# Nanobody Design Against a DUF424 Family Protein

The target is a DUF424 family protein from Methanomicrobium.

Target sequence: MYLKIYRIDGIEKIVAACDQELINKTISEGDIEITVSDKFYGTDIATEDELIGALNRVNNANLVGKRVISIASKCGAISEENCLYINGIPHIQIL

Starting nanobody, numbered sequentially along the chain: QVQLVESGGGLVQPGRSLRLSCAASGYEALVGPLAWYRQAPGKQRELVASINHYPLKNYADSVKGRFTISRDNGKNTVYLQMNSLKPEDTAVYYCNVLGTDYWGQGTQVTVSS

Predicted structure:
């Protein structure tokens, strides 16, 4: 999976994570269209443990994909019922 | 260091338009989430519009159809086009990194005859 942690004034503030196969893909359903851009999710591959660690340190997160969402749900960072599903692909923004 | 600088506020008559700009510097997420909030005297700060990285846009019901948020690709700058302005839109408008405590200083919008 891809993982990017954005720092603001030296402090980790925003987590971006996506399933590896989704990078630079456009996903659409009806009038909704999203692009999983590497400009936001980055190009750095991370492990499950690295994602869990990031979610424990940072509350603000943007997560997309079944694998990333499953990991975040299992570690208690999210509930899957709160995800937006676009063509069967889950997305959530944690604020 | 992140800095958010709002501009484009002013005094206008009802029914007129304004365009606000927010330039975000030091914010690494070039297409990262940004929002416009507003605060009228004696009221709580409220979300007006947001844009995220997909992009997906959201609007408060009170401004839907009148306000449009947009982003300048590659400049980390967002705009709020405010059409058909009403006296109720009078407020200080703030730019924010959505979901964080990083705010601009605000720009005053006054809609009055």
């Amino acid at each position: 999976m891809y993982l990017k942690i954005y720092r603001i004034d030296g402090i980790e503030k925003i987590v971006a994570a996506c399933d590896q196969e989704l990078i630079n893909k456009t996903i659409s359903e009806g009038d909704i269209e999203i692009t999983v851009s590497d400009k936001f999710y980055g190009t750095d591959i991370a492990t499950e443990d690295e994602l869990i660690g990031a979610l424990n340190r940072v509350n603000n997160a943007n997560l997309v994909g079944k694998r990333v969402i499953s990991i975040a749900s299992k570690c208690g960072a999210i509930s899957e019922e709160n995800c937006l599903y676009i063509n069967g692909i889950p997305h959530i923004q944690i604020l | 260091q992140v800095q958010l600088v709002e501009s484009g506020g002013g005094l206008v008559q009802p029914g007129r338009s304004l365009r606000l700009s927010c330039a975000a510097s030091g914010y690494e997420a070039l297409v990262g989430p940004l929002a416009w909030y507003r605060q009228a005297p004696g009221k709580q700060r409220e979300l007006v519009a947001s844009i995220n990285h997909y992009p997906l846009k959201n609007y408060a019901d009170s401004v839907k159809g009148r306000f449009t948020i947009s982003r300048d690709n590659g400049k980390n700058t967002v705009y709020l086009q405010m059409n058909s302005l009403k006296p109720e839109d009078t407020a200080v408008y703030y730019c924010n990194v959505l979901g964080t405590d990083y705010w601009g200083q605000g720009t005053q919008v006054t809609v009055s005859s």

All structures and binding outcomes here are computed predictions, not measurements.

## CDR2 and the flanking loops

The first step mutates the nanobody with Y54R, T100P and D101E, and is predicted to be very harmful. In the baseline, CDR2's Tyr54 lies against target Ile34 and His91 and hydrogen bonds to target Tyr41, His91 and the Thr35 backbone. The variant has no reliable binding pose. Arginine may suit this partly nonpolar site poorly, or proline may distort CDR3.

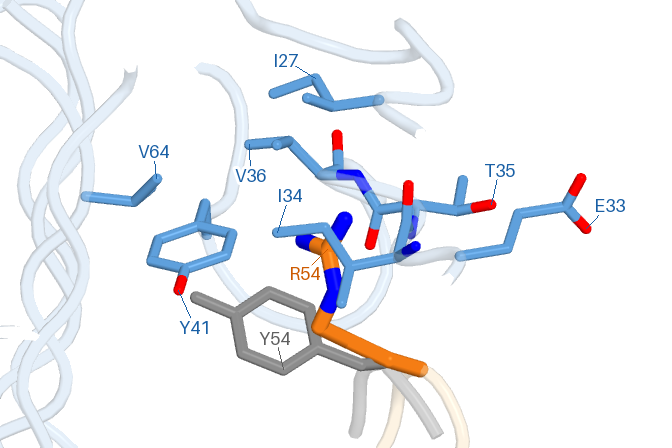
Y54R overlaid on the baseline pose near target Ile34, Thr35 and Tyr41, with the old side chain gray, the new orange and target residues blue. In every panel, a dashed line is a polar contact in that particular model; the discussion ignores those that don't recur across predictions.

P33D, L56Y and Y102V together rank far worse. The original residues all make nonpolar contacts: Pro33 with target Ile14 and Phe40, Leu56 with target Ile34, and Tyr102 with target Ile8. No dependable complex emerges, but a charge beside that phenylalanine is one plausible cost.

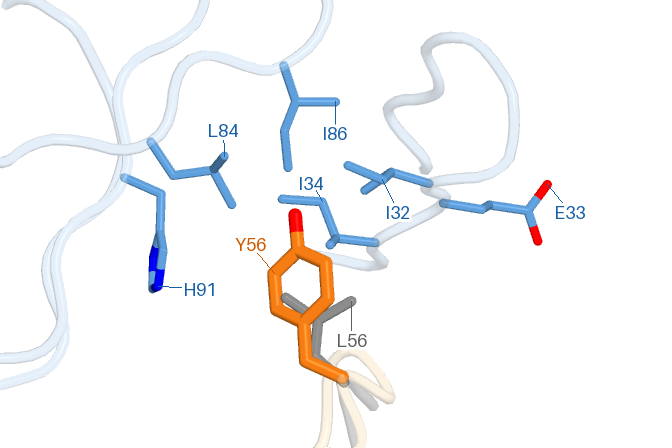
L56Y overlaid on the baseline pose near target Ile34, Leu84 and Ile86.

H53F with Y54D is predicted to be harmless but no better, so the baseline stays. Phe53 loses histidine's hydrogen bond to target Tyr41 and rests against target Ser37, Lys39 and Phe40. Asp54 keeps tyrosine's hydrogen-bond partners, and binder Asn52 gains a bond to target Asn62. Gains and losses apparently balance.

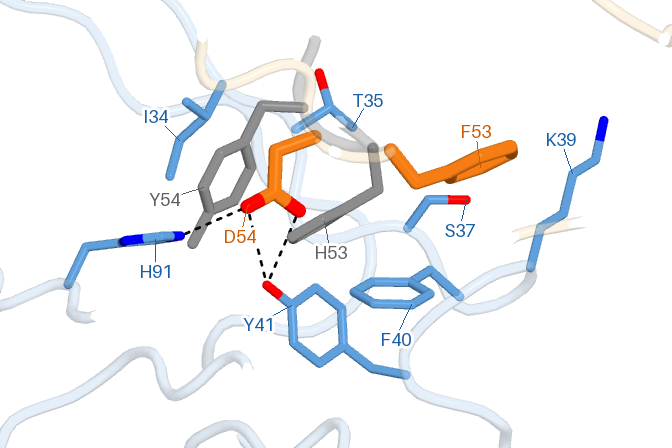
Y54D and H53F among target Thr35, Phe40, Tyr41 and His91.

P33I, L34M and N58Y underperform badly in silico, leaving the pose uncertain. Of the replaced residues, only Pro33 steadily touches the target. Losing its rigid ring may reshape CDR1, although the other mutations could act indirectly.

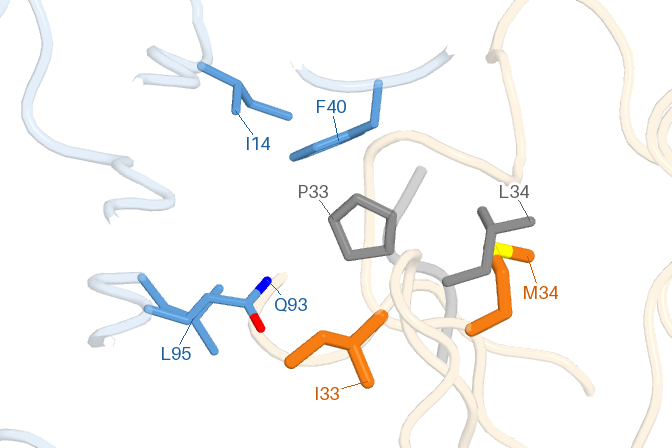
P33I and L34M with target Ile14, Phe40, Gln93 and Leu95.

P33T, V97P and G99A are expected to reduce affinity sharply. The baseline's Gly99 makes a backbone hydrogen bond to target Asn60. With no trustworthy pose for the variant, one can only infer that restricting the CDR3 backbone, or again losing Pro33, spoils the fit.

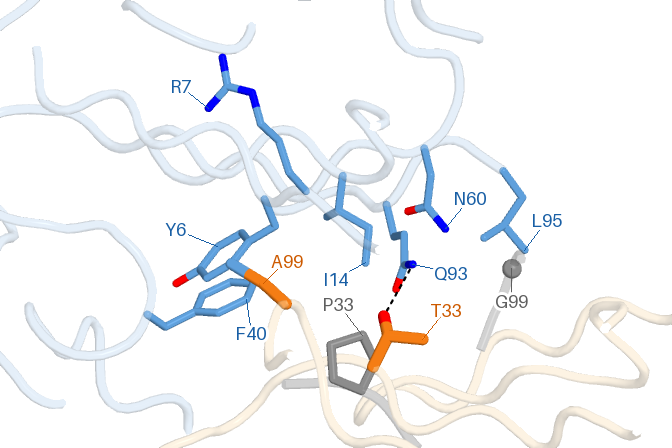
P33T and G99A with target Ile14, Phe40 and Asn60.

The next step, Y54L, G99N and Y102D, ranks far worse, and the nanobody cannot be placed reliably. Leucine cannot make Tyr54's side-chain hydrogen bonds, while aspartate replaces a ring that covers target Ile8 with a charge. Either change could contribute, as could losing the glycine.

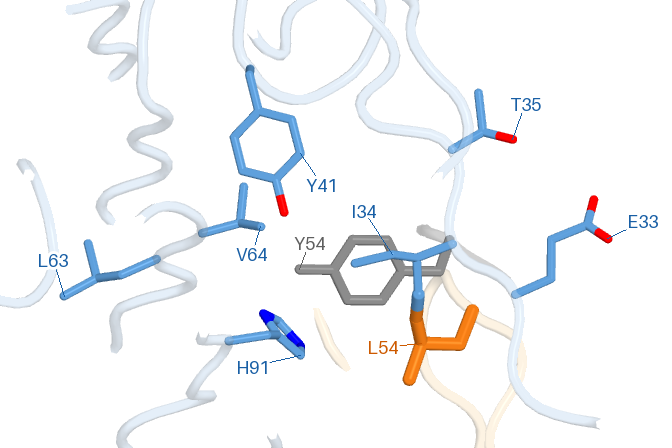
Y54L near target Ile34, Tyr41 and His91.

P33T, Y54F and G99F are predicted to impair binding severely. No convincing pose remains. Phenylalanine preserves the ring at binder position 54, so suspicion falls more on the replaced proline and glycine.

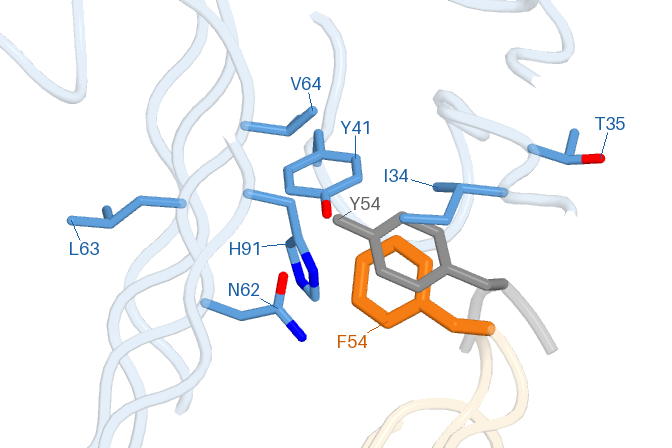
Y54F near target Ile34, Tyr41, Asn62 and His91.

E28D, H53F and Y54D rank worse. The latter two were harmless as a pair, which implicates E28D in this setting. Glu28 touches target Tyr6, whereas the shorter aspartate holds no steady contact. Binder Tyr27 and Ala29 also lose contacts, and Asp54 no longer bonds to target Thr35 or Tyr41, suggesting that glutamate's reach helps seat the nanobody.

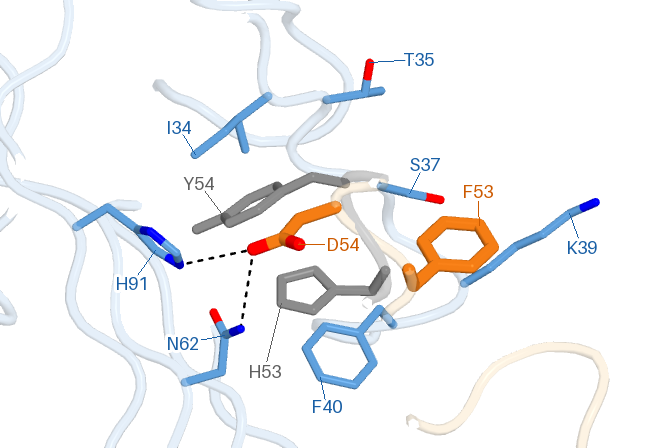
Y54D and H53F among target Ile34, Phe40, Asn62 and His91.

Y54F with V97I is predicted to improve binding and becomes the baseline. Phe54 gives up the hydroxyl's hydrogen bonds but keeps the backbone bond to target Thr35, nestling among target Ile34, Tyr41, Val64 and His91. In CDR3, the larger Ile97 settles against target Ile8, which valine only grazed. Better nonpolar packing at either site may explain the gain.

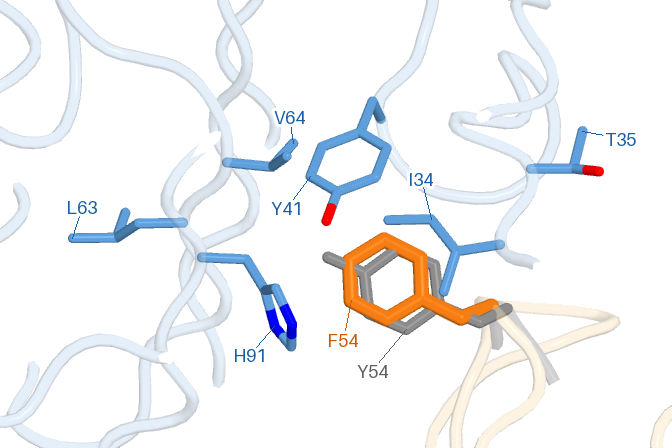
Y54F among target Ile34, Tyr41, Val64 and His91.

## CDR1 and its neighbors around target Phe40 and Ile8

P33K, T100Y and Y102D greatly underperform the new baseline in silico, with no clear pose. Tyr102 had contacted target Ile8 and hydrogen bonded to target Asp9, which an aspartate might repel. Lys33 also brings a charge to where proline met target Phe40.

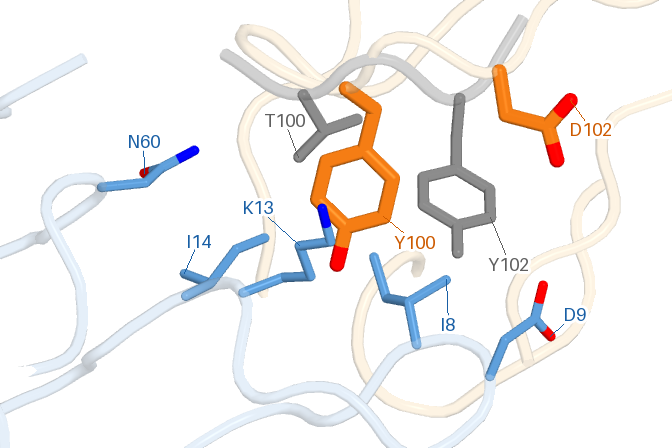
Y102D and T100Y overlaid on the baseline pose near target Ile8, Asp9 and Asn60.

V31P, H53F and F54P are predicted to be very harmful. The binding mode is unresolved, but proline lacks both the aromatic ring and the amide hydrogen of Phe54, so it could disrupt packing and backbone pairing with target Thr35. Val31's contacts with target Lys39 and Phe40 are also at risk.

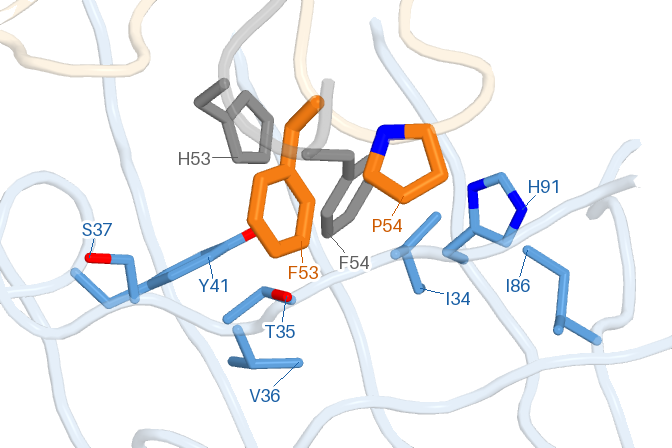
H53F and F54P overlaid on the baseline pose near target Ile34, Thr35 and Tyr41.

E28L, V31H and P55Y rank far worse and yield no credible complex. Leucine cannot keep Glu28's salt bridge to target Lys4, histidine may crowd target Phe40, and replacing Pro55 may loosen CDR2.

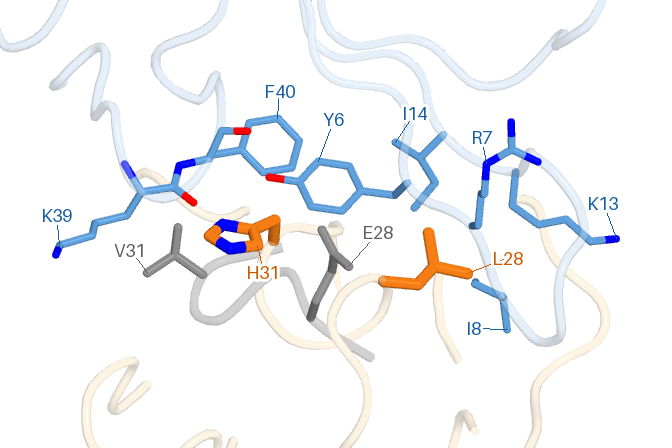
V31H and E28L overlaid on the baseline pose near target Tyr6, Lys39 and Phe40.

For Y27V, G99I and Y102F, a large drop in affinity is expected. The pose is uncertain, but valine probably covers less of target Ile8 and Ile14 than Tyr27 does. Phe102 lacks a hydroxyl for target Asp9, and Ile99 adds bulk to CDR3.

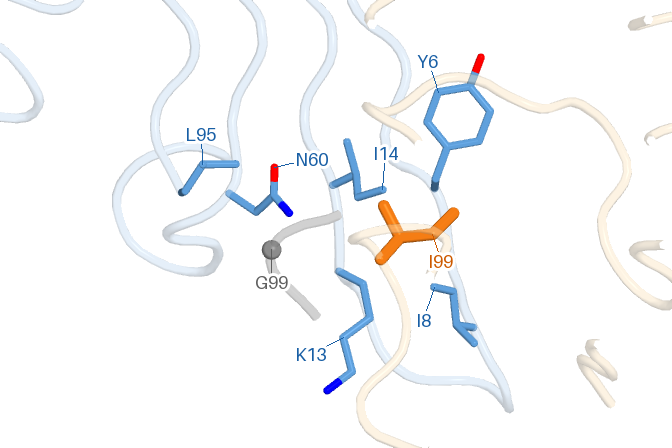
G99I overlaid on the baseline pose near target Ile14, Asn60 and Leu95.

A29L with the reversion F54Y ranks worse. Ala29 fits against target Tyr6 and Phe40, whereas leucine holds neither, and binder Glu28 also slips off that tyrosine. Tyr54 trades some packing for a hydrogen bond to target Tyr41. Leucine may be too large, though its effect is not isolated.

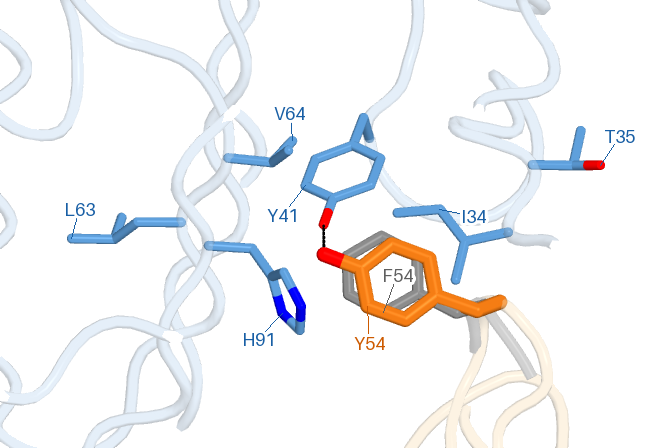
F54Y near target Ile34, Tyr41 and Val64.

E28D, H53F and N58Y are predicted to impair binding greatly, and no settled pose is found. Shortening Glu28 may strain its salt bridge to target Lys4, while Phe53 cannot hydrogen bond to target Tyr41 as histidine does.

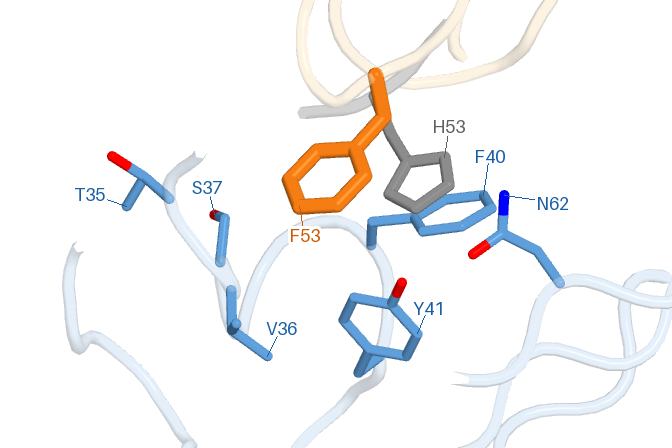
H53F near target Phe40, Tyr41 and Asn62.

P33L with T100V underperforms heavily in silico, without a reliable structure to explain it. Thr100 only brushes target Asn60, while Pro33 rests on target Phe40. Leucine is also nonpolar, so proline's shape may matter more than its hydrophobicity.

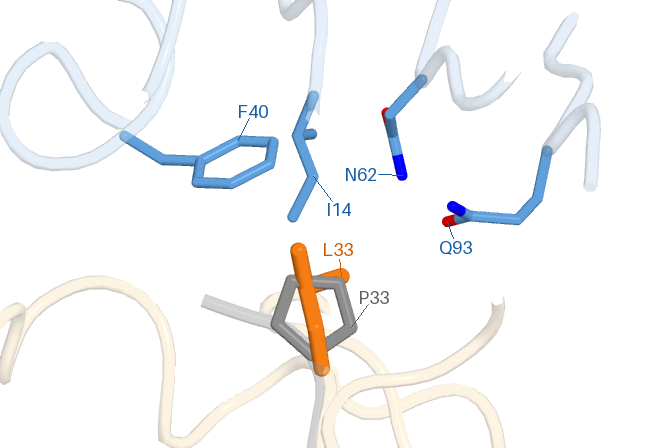
P33L near target Ile14 and Phe40.

Y27W, F54W and P55S rank far worse. Trp27 keeps target Ile8 but loses target Ile14. Trp54 still occupies its site, yet binder His53 loses contact with target Asn62, and binder Glu28 with target Tyr6. The larger rings may displace their neighbors.

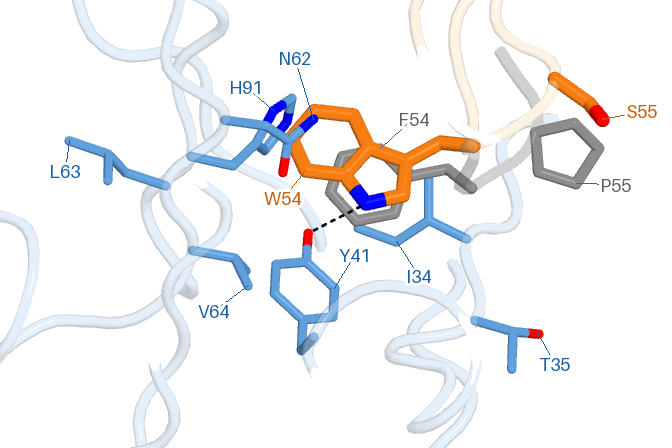
F54W and P55S with target Ile34, Tyr41, Asn62 and His91.

## CDR3 around target Lys13 and Asn60

F54Y, L98V and D101E are predicted to be helpful, and all three enter the baseline. Tyr54 regains its hydrogen bond to target Tyr41. Val98 keeps leucine's contacts with target Asn60 and Leu95, Glu101 keeps the salt bridge to target Lys13, and binder Thr100 now reaches target Ile14. CDR3 may sit better, but no single mutation can take the credit.

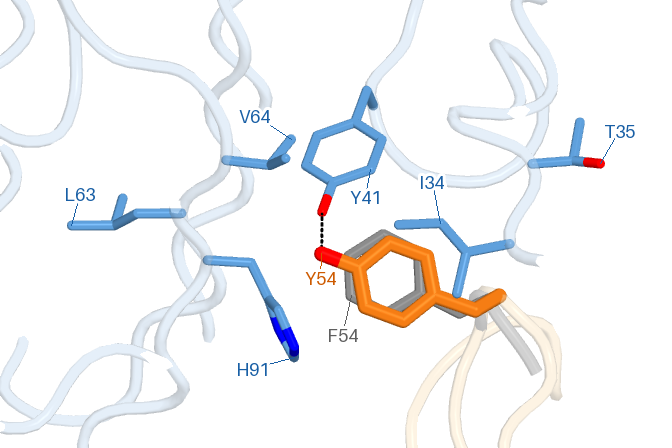
F54Y among target Ile34, Thr35, Tyr41 and His91.

E28Q with G99S is expected to reduce affinity greatly, so the baseline stands. Although both changes are modest, the nanobody has no dependable placement. Glutamine lacks the charge for the salt bridge to target Lys4, and serine may disfavor a backbone shape open to glycine.

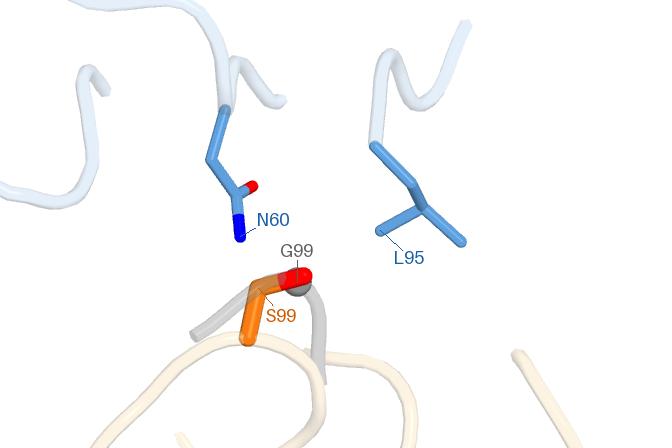
G99S near target Asn60 and Leu95.

## The whole interface

The best design carries V97I, L98V and D101E. It ranks far better than the start, and its interface is predicted with moderate confidence.

Final sequence: QVQLVESGGGLVQPGRSLRLSCAASGYEALVGPLAWYRQAPGKQRELVASINHYPLKNYADSVKGRFTISRDNGKNTVYLQMNSLKPEDTAVYYCNIVGTEYWGQGTQVTVSS

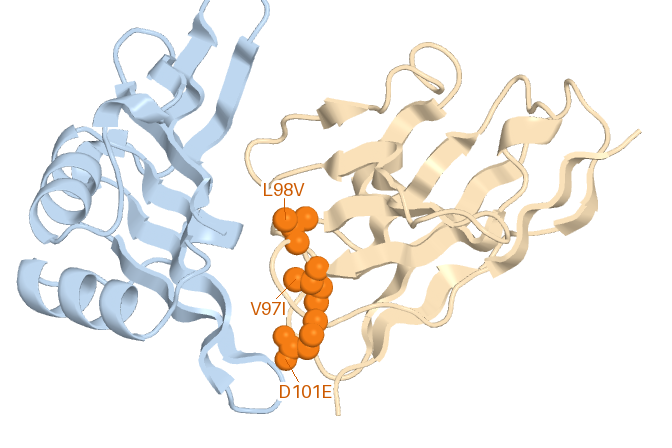
The final complex, with the target pale blue, the binder pale orange and side chains that differ from the start as orange spheres.

In CDR1, the predictions favor Tyr27 against target Ile8, a long acidic Glu28 for target Lys4, and compact Val31 and Pro33 against target Phe40. In CDR2, they favor His53 bonded to target Tyr41, Leu56 against target Ile34, and tyrosine or phenylalanine at 54, with its backbone paired to target Thr35. Aspartate there is tolerated alongside Phe53.

In CDR3, the favored combination has branched, nonpolar Ile97 and Val98, the latter meeting target Asn60 and Leu95. Thr100 touches target Ile14, acidic Glu101 pairs with target Lys13, and Tyr102 engages target Ile8 and Asp9.

The predictions disfavor replacing binder Glu28, Pro33, Gly99 or Tyr102, adding prolines to the loops, and enlarging residues 27, 29 or 54. These changes all came with other mutations, so most are warnings about combinations rather than verdicts on single residues.